# Fitting an antibody to a charged helix and its neighboring loop

This site, on a bacterial HTH cro/C1-type domain-containing protein, posed a mixed chemical problem. Lysine and arginine sat among glutamates on its helices, beside a loop with exposed backbone. A binder had to accommodate both kinds of charge while coming close enough to hydrogen-bond to that backbone.

Target sequence: MKTKEVISELRKEYGLSQDELAEKVYVTRQAVSRWETGETIPNIETLKLLSKLFDVSINTLLGSPRKLICQCCGMPLDDSITSKEENGMFNEDYCKWCYHEGKFRYSNKEDLISYCSEHMADENWSSEQVRTYMEKLLPTLKHWK

Starting antibody Fv: VH: EVQLQESGPSLVKPSQTLSLTCSVTGDSVTSGAWSWIRKFPGNKLEYMGYIAIDGRTIYHPSLKSRISITRDTSKNQYYLQLNSVTTEDTATYYCARLDMDYWGQGTSVTVSS VL: DIVLTQSPATLSVTPGDSVSLSCRASQSVENSLHWYQQKSHESPRLLIKYVSELESGIPSRFSGSGSGTDFTLSINSVETEDFGMYFCQQGYDVLYTFGGGTKLEIK

Modelled complex:
């Protein structure tokens, strides 16, 4: 879905006219109209305002061009599980269980691996298989370098 | 998948209030926006209005004095209330997600003495 | 209040014909114009959004064009399953309206 459609649909889901949205993000109605026709894309500062207003990540506002994964645990991210900073902005690097208000839950890889081995195992994926997978994955993620 | 189902009376007397319920499954009524649409005899569609994510409502101006759209998060339902109905309100009533990609099956309402 | 006027009111055709249905808005709706099909005893179905964007699962014989105030739905080589009502709908702001509809019927 394109940025123009995402902005238009979110605005309507919140029941906002183009004038009302423009007022909330400090632009003209014509600027909103150009976004919704695809003539222009909001600048980064306006995207931050839209992100806070609509409670969606900037990645979502841009039509989800990036396939985000948690850089601590490897979990695929959507807006419902993506962490937030104290000011309410999304932190697109981490899920809400690994990162909360500037703090990481897991201080070392073994704690995380042990948790995932215990809770992600099922009939198709043994604890040993989860551990092996996590041991390969974690060194590739930003949090673990 | 989202599913919507209308329910309510099929017959209402003039001057009474028409009350309809839309039951939603597969989505939350508070994480989306939800519409009421009606089709008159003669195949004319009218967009009646919707309830937005934050609970504000948008109504067709011709209905604004008579219409109310509300929701109940505990039941995952939203409602149409249309006051002071006349025979001109006889129609098939649909609930739909705001995008109108998911519609209920519709419920026929006749306003008659 | 944005009024959408559809023409013709009824269009009688033989399967295999190509047709165009017109929708005219009383003021510019930019590209916020969508098309729906409704067959007898069914709920309306979205065909095209934003003038020309075909919905998933809709046959490629359907297409849309136009901008501003004048819009067209085209069906290339009508099939028997295409007969029914066609509505345009504007979503320019928060107050949505439908056109009066065009009935596509077998000649």
């Amino acid at each position: 879905m394109k940025t123009k459609e995402v902005i238009s649909e979110l605005r309507k889901e919140y029941g906002l006219s183009q004038d009302e949205l423009a007022e909330k993000v400090y632009v003209t109605r014509q600027a909103v109209s150009r976004w919704e026709t695809g003539e222009t894309i909001p600048n980064i500062e306006t995207l931050k305002l839209l992100s806070k207003l609509f409670d969606v990540s900037i990645n979502t506002l841009l039509g989800s061009p990036r396939k985000l994964i948690c850089q601590c645990c490897g979990m695929p991210l959507d807006d419902s599980i993506t962490s937030k900073e104290e000011n309410g902005m999304f932190n697109e690097d981490y899920c809400k269980w690994c990162y909360h208000e500037g703090k990481f839950r897991y201080s070392n890889k073994e704690d995380l691996i042990s948790y995932c081995s215990e809770h992600m195992a099922d009939e198709n994926w043994s604890s040993e298989q989860v551990r092996t997978y996590m041991e390969k994955l974690l060194p590739t993620l930003k949090h673990w370098k | 998948e989202v599913q919507l189902q209308e329910s309510g009376p099929s017959l209402v007397k003039p001057s009474q209030t028409l009350s309809l319920t839309c039951s939603v499954t597969g989505d939350s009524v508070t994480s989306g926006a939800w519409s009421w649409i009606r089709k008159f005899p003669g195949n004319k569609l009218e967009y009646m209005g919707y309830i937005a994510i934050d609970g504000r409502t948008i109504y067709h101006p011709s209905l604004k004095s008579r219409i109310s759209i509300t929701r109940d998060t505990s039941k995952n339902q939203y409602y149409l209330q249309l006051n002071s109905v006349t025979t001109e309100d006889t129609a098939t009533y649909y609930c739909a997600r705001l995008d109108m990609d998911y519609w209920g099956q519709g419920t026929s309402v006749t306003v008659s003495s | 209040d944005i009024v959408l006027t559809q023409s013709p009111a009824t269009l009688s055709v033989t399967p295999g014909d190509s047709v165009s249905l017109s929708c005219r808005a009383s003021q510019s709706v930019e590209n916020s114009l969508h098309w729906y099909q409704q067959k007898s005893h069914e709920s309306p179905r979205l065909l095209i959004k934003y003038v020309s964007e075909l919905e998933s699962g809709i046959p490629s014989r359907f297409s849309g064009s136009g901008s501003g105030t004048d819009f067209t739905l085209s069906i290339n080589s009508v099939e028997t399953e295409d007969f029914g009502m066609y509505f345009c709908q504007q979503g320019y702001d928060v107050l949505y309206t439908f056109g009066g509809g065009t009935k596509l019927e077998i000649k």

All structures and binding outcomes here were computed, and none was measured. The prefixes H: and L: mark the antibody's heavy and light chains, each numbered sequentially rather than by an antibody convention. Unprefixed residues belong to the target.

## Round 1: H:Ala52His, L:Tyr92Glu, L:Val94Gln

The first variant had histidine in place of H:Ala52, glutamate in place of L:Tyr92 and glutamine in place of L:Val94. The alanine had rested against Tyr14 and the valine against Leu16, while the tyrosine grazed Arg11, Gln18 and Arg29.

This binder was predicted to fall far short of the starting design. No reliable pose emerged, leaving the cause unclear.

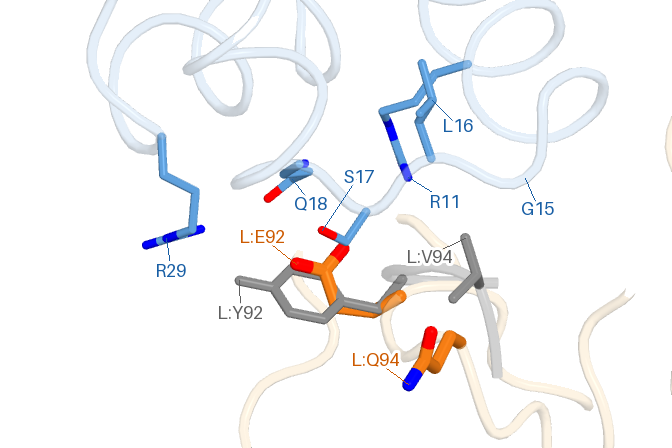
Substitutions L:Val94Gln and L:Tyr92Glu are overlaid on the earlier pose near Arg11, Leu16 and Gln18, with old side chains gray, new ones orange and target residues blue. Here and below, any dashes link polar atoms that lie close in one sampled model; a bond that most other predictions lack is treated as absent in the text.

## Round 2: H:Asp54Lys, L:Glu55Met

Lysine went in place of H:Asp54, which had only brushed Tyr14, and methionine in place of L:Glu55, which had no lasting contact.

The complex was predicted to be tighter, and this became the best design so far. H:Lys54 lay against Tyr14, L:Met55 stayed uninvolved, and H:Tyr50 stopped packing on Lys12. Lysine's long chain may suit the aromatic ring, and removing two acids may have eased the approach to the target's glutamates, but neither substitution was tested alone.

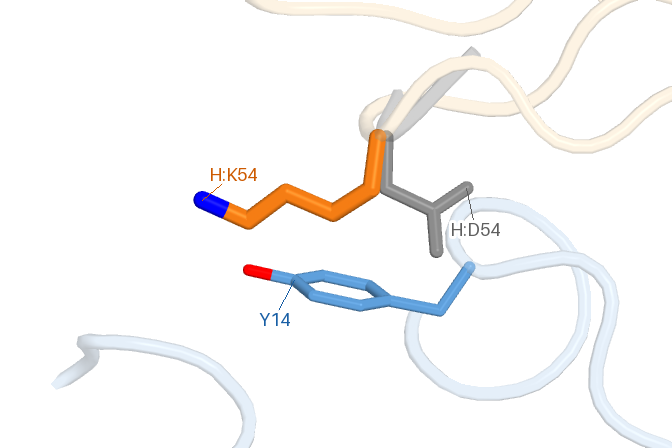
Substitution H:Asp54Lys is shown with Tyr14.

## Round 3: L:Gly91Asp, L:Val94Arg

Aspartate was put in place of L:Gly91, whose backbone had hydrogen-bonded to Lys12, and arginine in place of L:Val94, which had touched Gly15 and Leu16.

So edited, the antibody was expected to bind much less strongly. It moved to another surface, with L:Arg94 against Trp97 and Tyr115 and L:Asp91 skimming Trp97 and Arg105. A long cation may have fitted poorly in the valine's old spot, near Arg11.

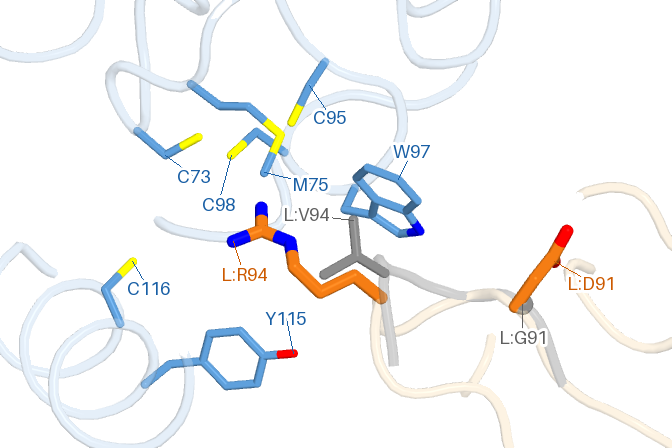
Substitutions L:Val94Arg and L:Gly91Asp are shown near Trp97 and Tyr115, with the old binder overlaid on the variant's pose.

## Round 4: H:Tyr50Gly, H:Arg56Lys

This round placed glycine in place of H:Tyr50 and lysine in place of H:Arg56. The tyrosine had hydrogen-bonded to the Lys12 backbone and covered Gly15. The arginine had bonded to the Gly15 backbone and formed a salt bridge with Glu20.

Predicted binding went down sharply. H:Lys56 kept both bonds, but H:Gly50 held nothing, and H:Leu98 left Lys12 and Glu13. Losing the tyrosine seemed the likelier cause.

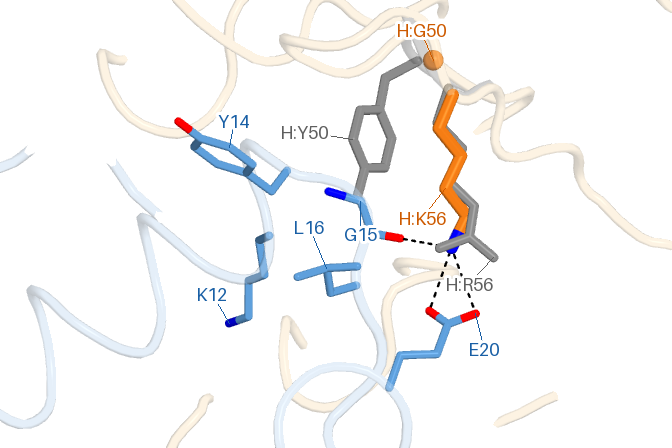
Substitutions H:Arg56Lys and H:Tyr50Gly are shown with Lys12, Gly15 and Glu20.

## Round 5: H:Ala52Val, L:Ser32Asp, L:Gly91Leu

Valine stood in place of H:Ala52 beside Tyr14, aspartate in place of L:Ser32, which had grazed Lys12, and leucine in place of L:Gly91, a backbone partner of Lys12.

The variant showed a large loss in predicted affinity. H:Val52 reached Gly15 and L:Asp32 paired with Lys12, but L:Leu91 merely packed on that lysine, and H:Tyr50 lost its hold on Lys12 and Gly15. Added bulk may have disrupted hydrogen bonds worth more than the new contacts.

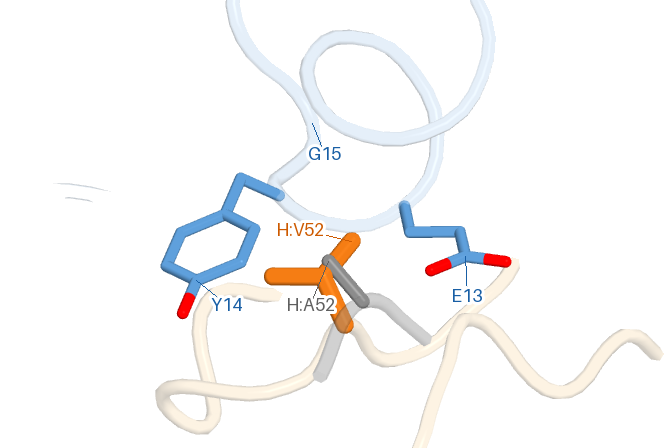
Substitution H:Ala52Val is shown with Glu13, Tyr14 and Gly15.

## Round 6: H:Arg56Lys, L:Asp93Arg

Lysine again went in place of H:Arg56, the partner of Gly15 and Glu20, now with arginine in place of L:Asp93. That aspartate had paired with Arg11, touched Ser17 and hydrogen-bonded to the Gln18 backbone.

The change seemed to hurt predicted binding badly, and no pose was trustworthy. Reversing a charge opposite Arg11 probably turned attraction into repulsion.

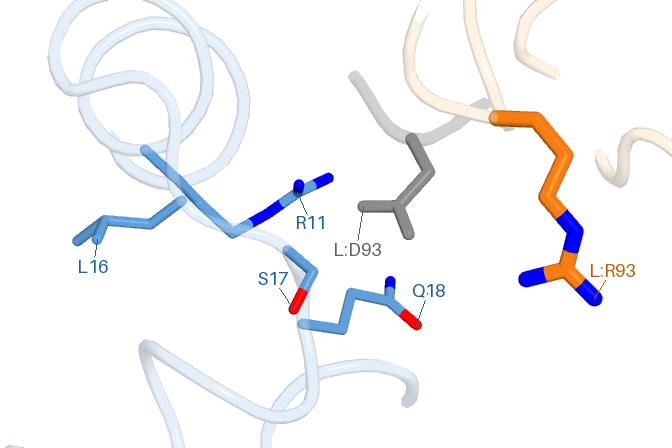
Substitution L:Asp93Arg is overlaid on the earlier pose near Arg11, Ser17 and Gln18.

## Round 7: H:Arg56Lys, L:Ser32Ala

Lysine in place of H:Arg56, facing Gly15 and Glu20, was combined with alanine in place of L:Ser32, at the edge of Lys12.

This binder roughly matched the best design so far in predicted binding and was not kept. H:Lys56 preserved the hydrogen bond and salt bridge, and L:Ala32 still grazed Lys12. Either cation apparently served, which pointed to the accompanying substitutions in rounds 4 and 6.

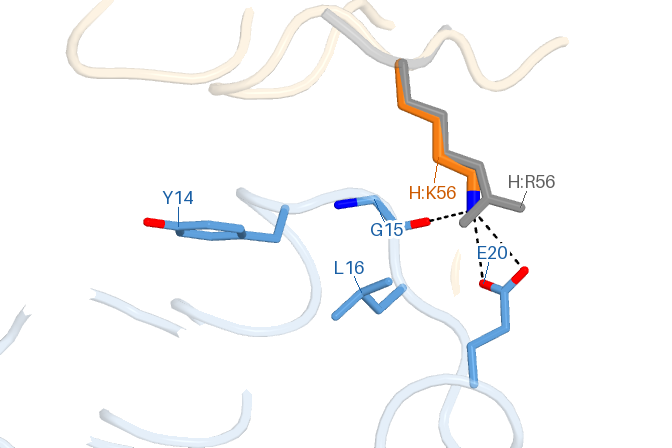
Substitution H:Arg56Lys is shown with Gly15 and Glu20.

## Round 8: H:Ile53Phe, H:Lys54Tyr, L:Tyr50Trp

Phenylalanine went in place of H:Ile53, tyrosine in place of H:Lys54 and tryptophan in place of L:Tyr50. The isoleucine had packed on Glu13 and Tyr14, bonding to Glu13 backbone to backbone. The lysine had touched Tyr14, and the tyrosine had touched Glu5 and hydrogen-bonded to Glu9.

The modelled complex was likely far looser, with no dependable pose. Three bulkier side chains may have crowded the helix.

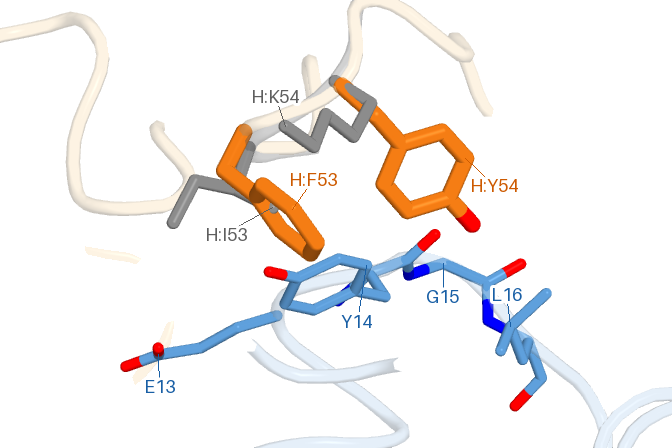
Substitutions H:Ile53Phe and H:Lys54Tyr are overlaid on the earlier pose near Glu13 and Tyr14.

## Round 9: H:Tyr50Gln, H:Lys54Tyr, L:Asp93Trp

This variant carried glutamine in place of H:Tyr50, tyrosine in place of H:Lys54 and tryptophan in place of L:Asp93. The old residues had engaged Lys12 and Gly15, Tyr14, and Arg11, Ser17 and Gln18, respectively.

It was expected to bind much more weakly, and its placement was uncertain. Removing two polar anchors together could have been responsible.

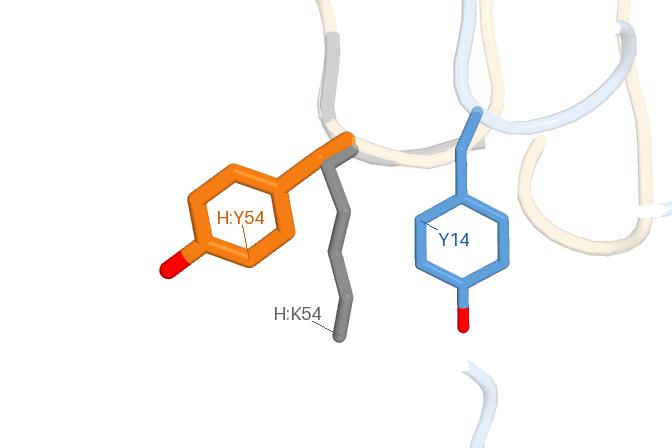
Substitution H:Lys54Tyr is overlaid on the earlier pose beside Tyr14.

## Round 10: H:Ala33Ile, L:Val94Trp

Isoleucine was tried in place of H:Ala33, which had sat against Glu13, and tryptophan in place of L:Val94, which had met Gly15 and Leu16.

Computed binding dropped steeply, and no convincing pose remained. One or both positions may have lacked room for a larger group.

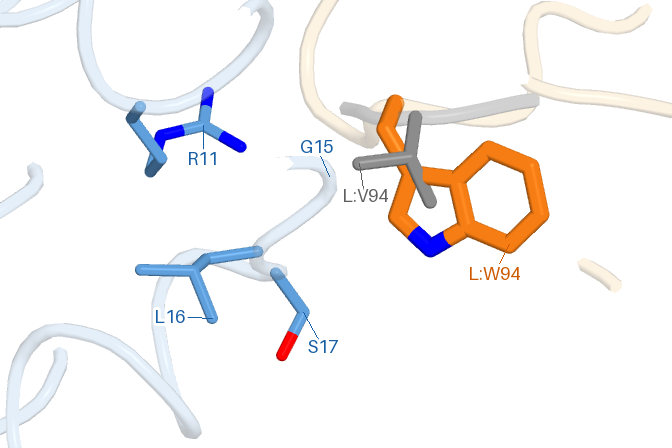
Substitution L:Val94Trp is shown with Arg11, Gly15, Leu16 and Ser17.

## Round 11: H:Ala52Val, H:Ile53Asn, H:Arg56Pro

Valine went in place of H:Ala52, asparagine in place of H:Ile53 and proline in place of H:Arg56. Together, these residues had gripped Glu13, Tyr14, Gly15 and Glu20.

Predicted affinity suffered a large loss. The antibody relocated, with H:Val52 and H:Asn53 brushing Pro76 and H:Pro56 against Met120. Proline could supply neither of arginine's bonds, which plausibly helped release the original site.

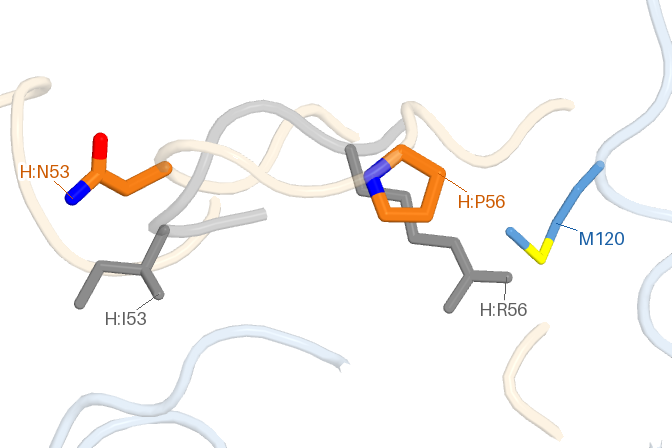
Substitutions H:Arg56Pro and H:Ile53Asn are shown with Met120, with the old binder overlaid on the variant's pose.

## Round 12: H:Ala33Pro, H:Arg56Gly

Proline stood in place of H:Ala33, next to Glu13, and glycine in place of H:Arg56, which had held Gly15 and Glu20.

The pair appeared very damaging to predicted binding and gave no reliable pose. Glycine removed the charge facing Glu20, and proline may also have distorted its own loop.

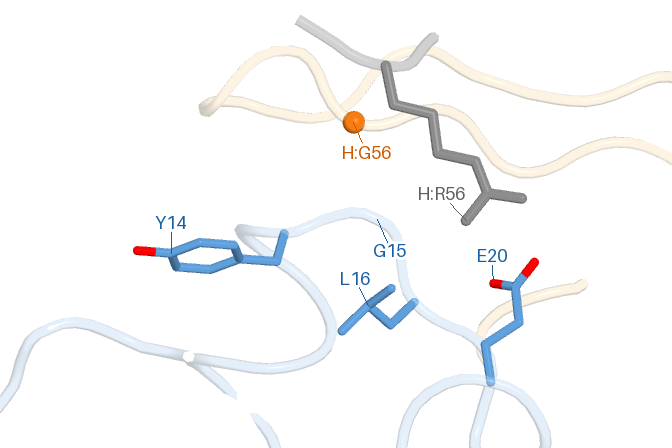
Substitution H:Arg56Gly is shown with Gly15 and Glu20.

## Round 13: H:Lys54Asp, L:Val51Ala, L:Met55Glu

Aspartate returned in place of H:Lys54, which had lain against Tyr14, and glutamate in place of L:Met55, alongside alanine in place of L:Val51. Neither light-chain residue had made a lasting contact.

This binder was predicted to underperform the best design so far by a wide margin. H:Asp54 only brushed Tyr14, and H:Asp99 sat near the like charges of Glu9 and Glu13, though H:Tyr50 regained its packing on Lys12. Excess negative charge was a plausible cause, but the alanine's share was unknown.

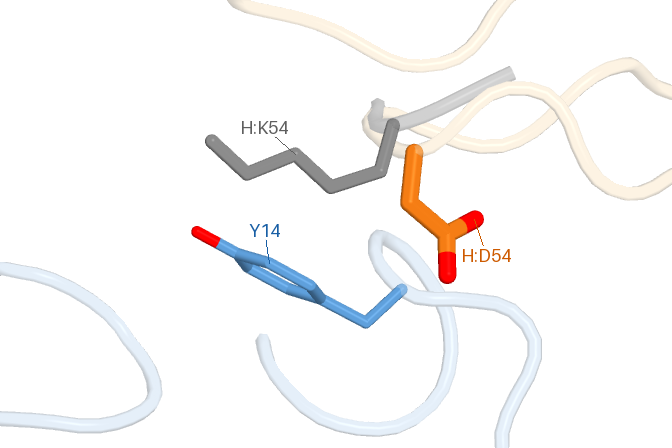
Substitution H:Lys54Asp is shown with Tyr14.

## Round 14: H:Ile53Trp, H:Leu98Lys

Tryptophan went in place of H:Ile53, which had contacted Glu13 and Tyr14, and lysine in place of H:Leu98, which had packed on Lys12 and Glu13.

The complex was predicted to be much looser and could not be placed with confidence. The large ring may have clashed, or the new cation may have repelled Lys12.

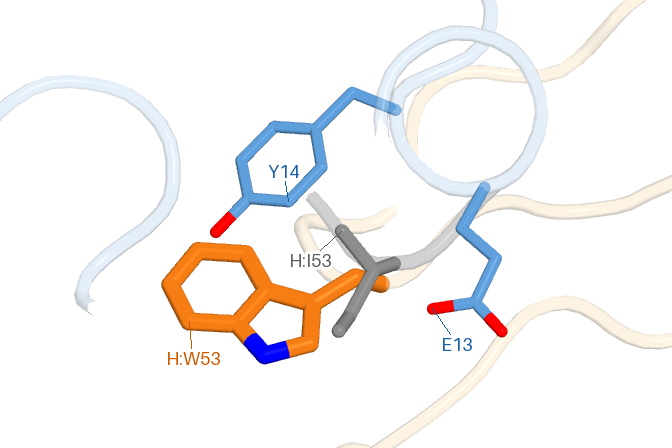
Substitution H:Ile53Trp is overlaid on the earlier pose near Glu13 and Tyr14.

## Round 15: H:Asp99Ser, L:Glu30Asp, L:Gly91Asp

Serine was put in place of H:Asp99, which had no steady partner. Aspartate went in place of both L:Glu30, which had hydrogen-bonded to Ser33 and touched Thr37, and L:Gly91, which had bonded to Lys12.

The antibody was expected to bind more strongly and became the best design so far. L:Asp91 kept the backbone bond and added packing and a salt bridge with Lys12, from which L:Tyr96 withdrew. L:Asp30 retained only Thr37, and H:Ser99 made no steady contact. Adding an acid beside Lys12 while removing one near the glutamates offered a likely explanation, although the contributions were not separated.

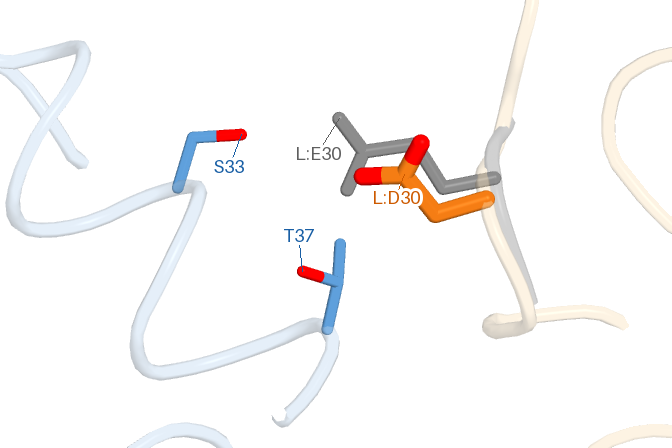
Substitution L:Glu30Asp is shown with Ser33 and Thr37.

## Round 16: L:Ser32Glu, L:Val94Arg

Glutamate went in place of L:Ser32, which had grazed Lys12, and arginine in place of L:Val94, by now only lightly touching Arg11 and Gly15 through Ser17.

Predicted binding fell heavily, without a credible pose. L:Arg94 was shared with round 3, whereas L:Asp91 had since proved acceptable, so suspicion fell on the arginine.

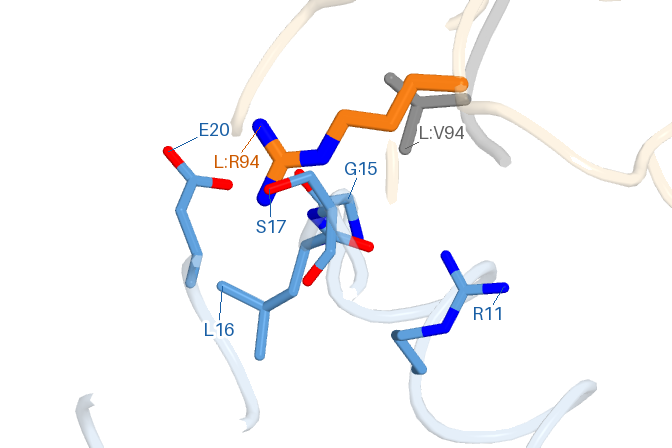
Substitution L:Val94Arg is overlaid on the earlier pose near Arg11, Gly15, Leu16 and Ser17.

## Round 17: H:Ala52Pro, L:Ser32Gly, L:Tyr96Met

Proline stood in place of H:Ala52, against Tyr14, with glycine in place of L:Ser32 and methionine in place of L:Tyr96, both at the fringe of Lys12.

The variant showed a large predicted loss in affinity and no settled pose. Proline may have bent the loop carrying H:Ile53, but the contacts did not establish a cause.

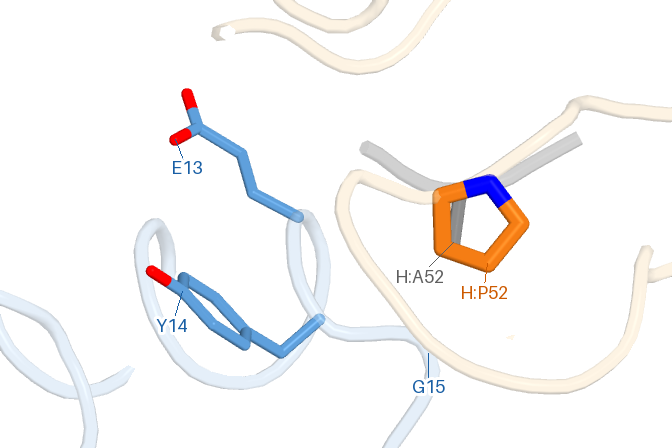
Substitution H:Ala52Pro is shown with Glu13, Tyr14 and Gly15.

## What this target wants from a binder

The best design overall came from round 15 and carried H:Lys54, H:Ser99, L:Asp30, L:Met55 and L:Asp91. It was predicted to bind far better than the start, with moderate confidence in its interface.

Final antibody: VH: EVQLQESGPSLVKPSQTLSLTCSVTGDSVTSGAWSWIRKFPGNKLEYMGYIAIKGRTIYHPSLKSRISITRDTSKNQYYLQLNSVTTEDTATYYCARLSMDYWGQGTSVTVSS VL: DIVLTQSPATLSVTPGDSVSLSCRASQSVDNSLHWYQQKSHESPRLLIKYVSELMSGIPSRFSGSGSGTDFTLSINSVETEDFGMYFCQQDYDVLYTFGGGTKLEIK

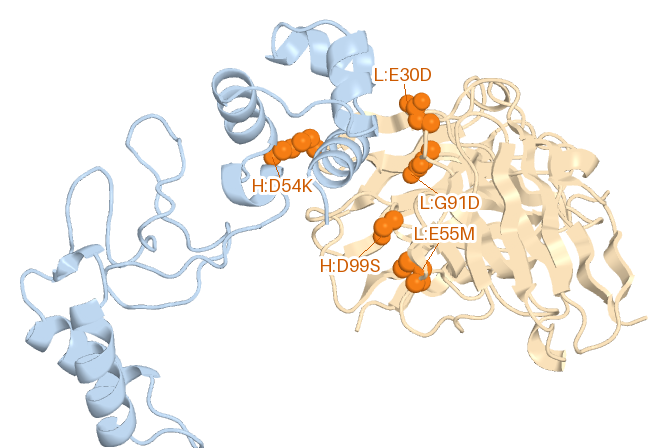
The whole final complex is shown with the target pale blue, the binder pale orange and side chains that differ from the start as orange spheres.

The predictions favored charges matched to their neighbors: aspartates at L:91 and L:93 for Lys12 and Arg11, and arginine or lysine at H:56 for Glu20 and the Gly15 backbone. They also favored H:Tyr50 bonding to the Lys12 backbone, L:Tyr50 bonding to Glu9, and H:Lys54 against Tyr14. Close packing appeared best served by alanines at H:33 and H:52, isoleucine at H:53, leucine at H:98 and valine at L:94.

They disfavored bulkier groups at those packing positions, prolines in the heavy-chain contact loops, arginine near Arg11, and unpaired acids at H:54, H:99 and L:55. Because every round combined substitutions, these preferences remained inferences about individual positions.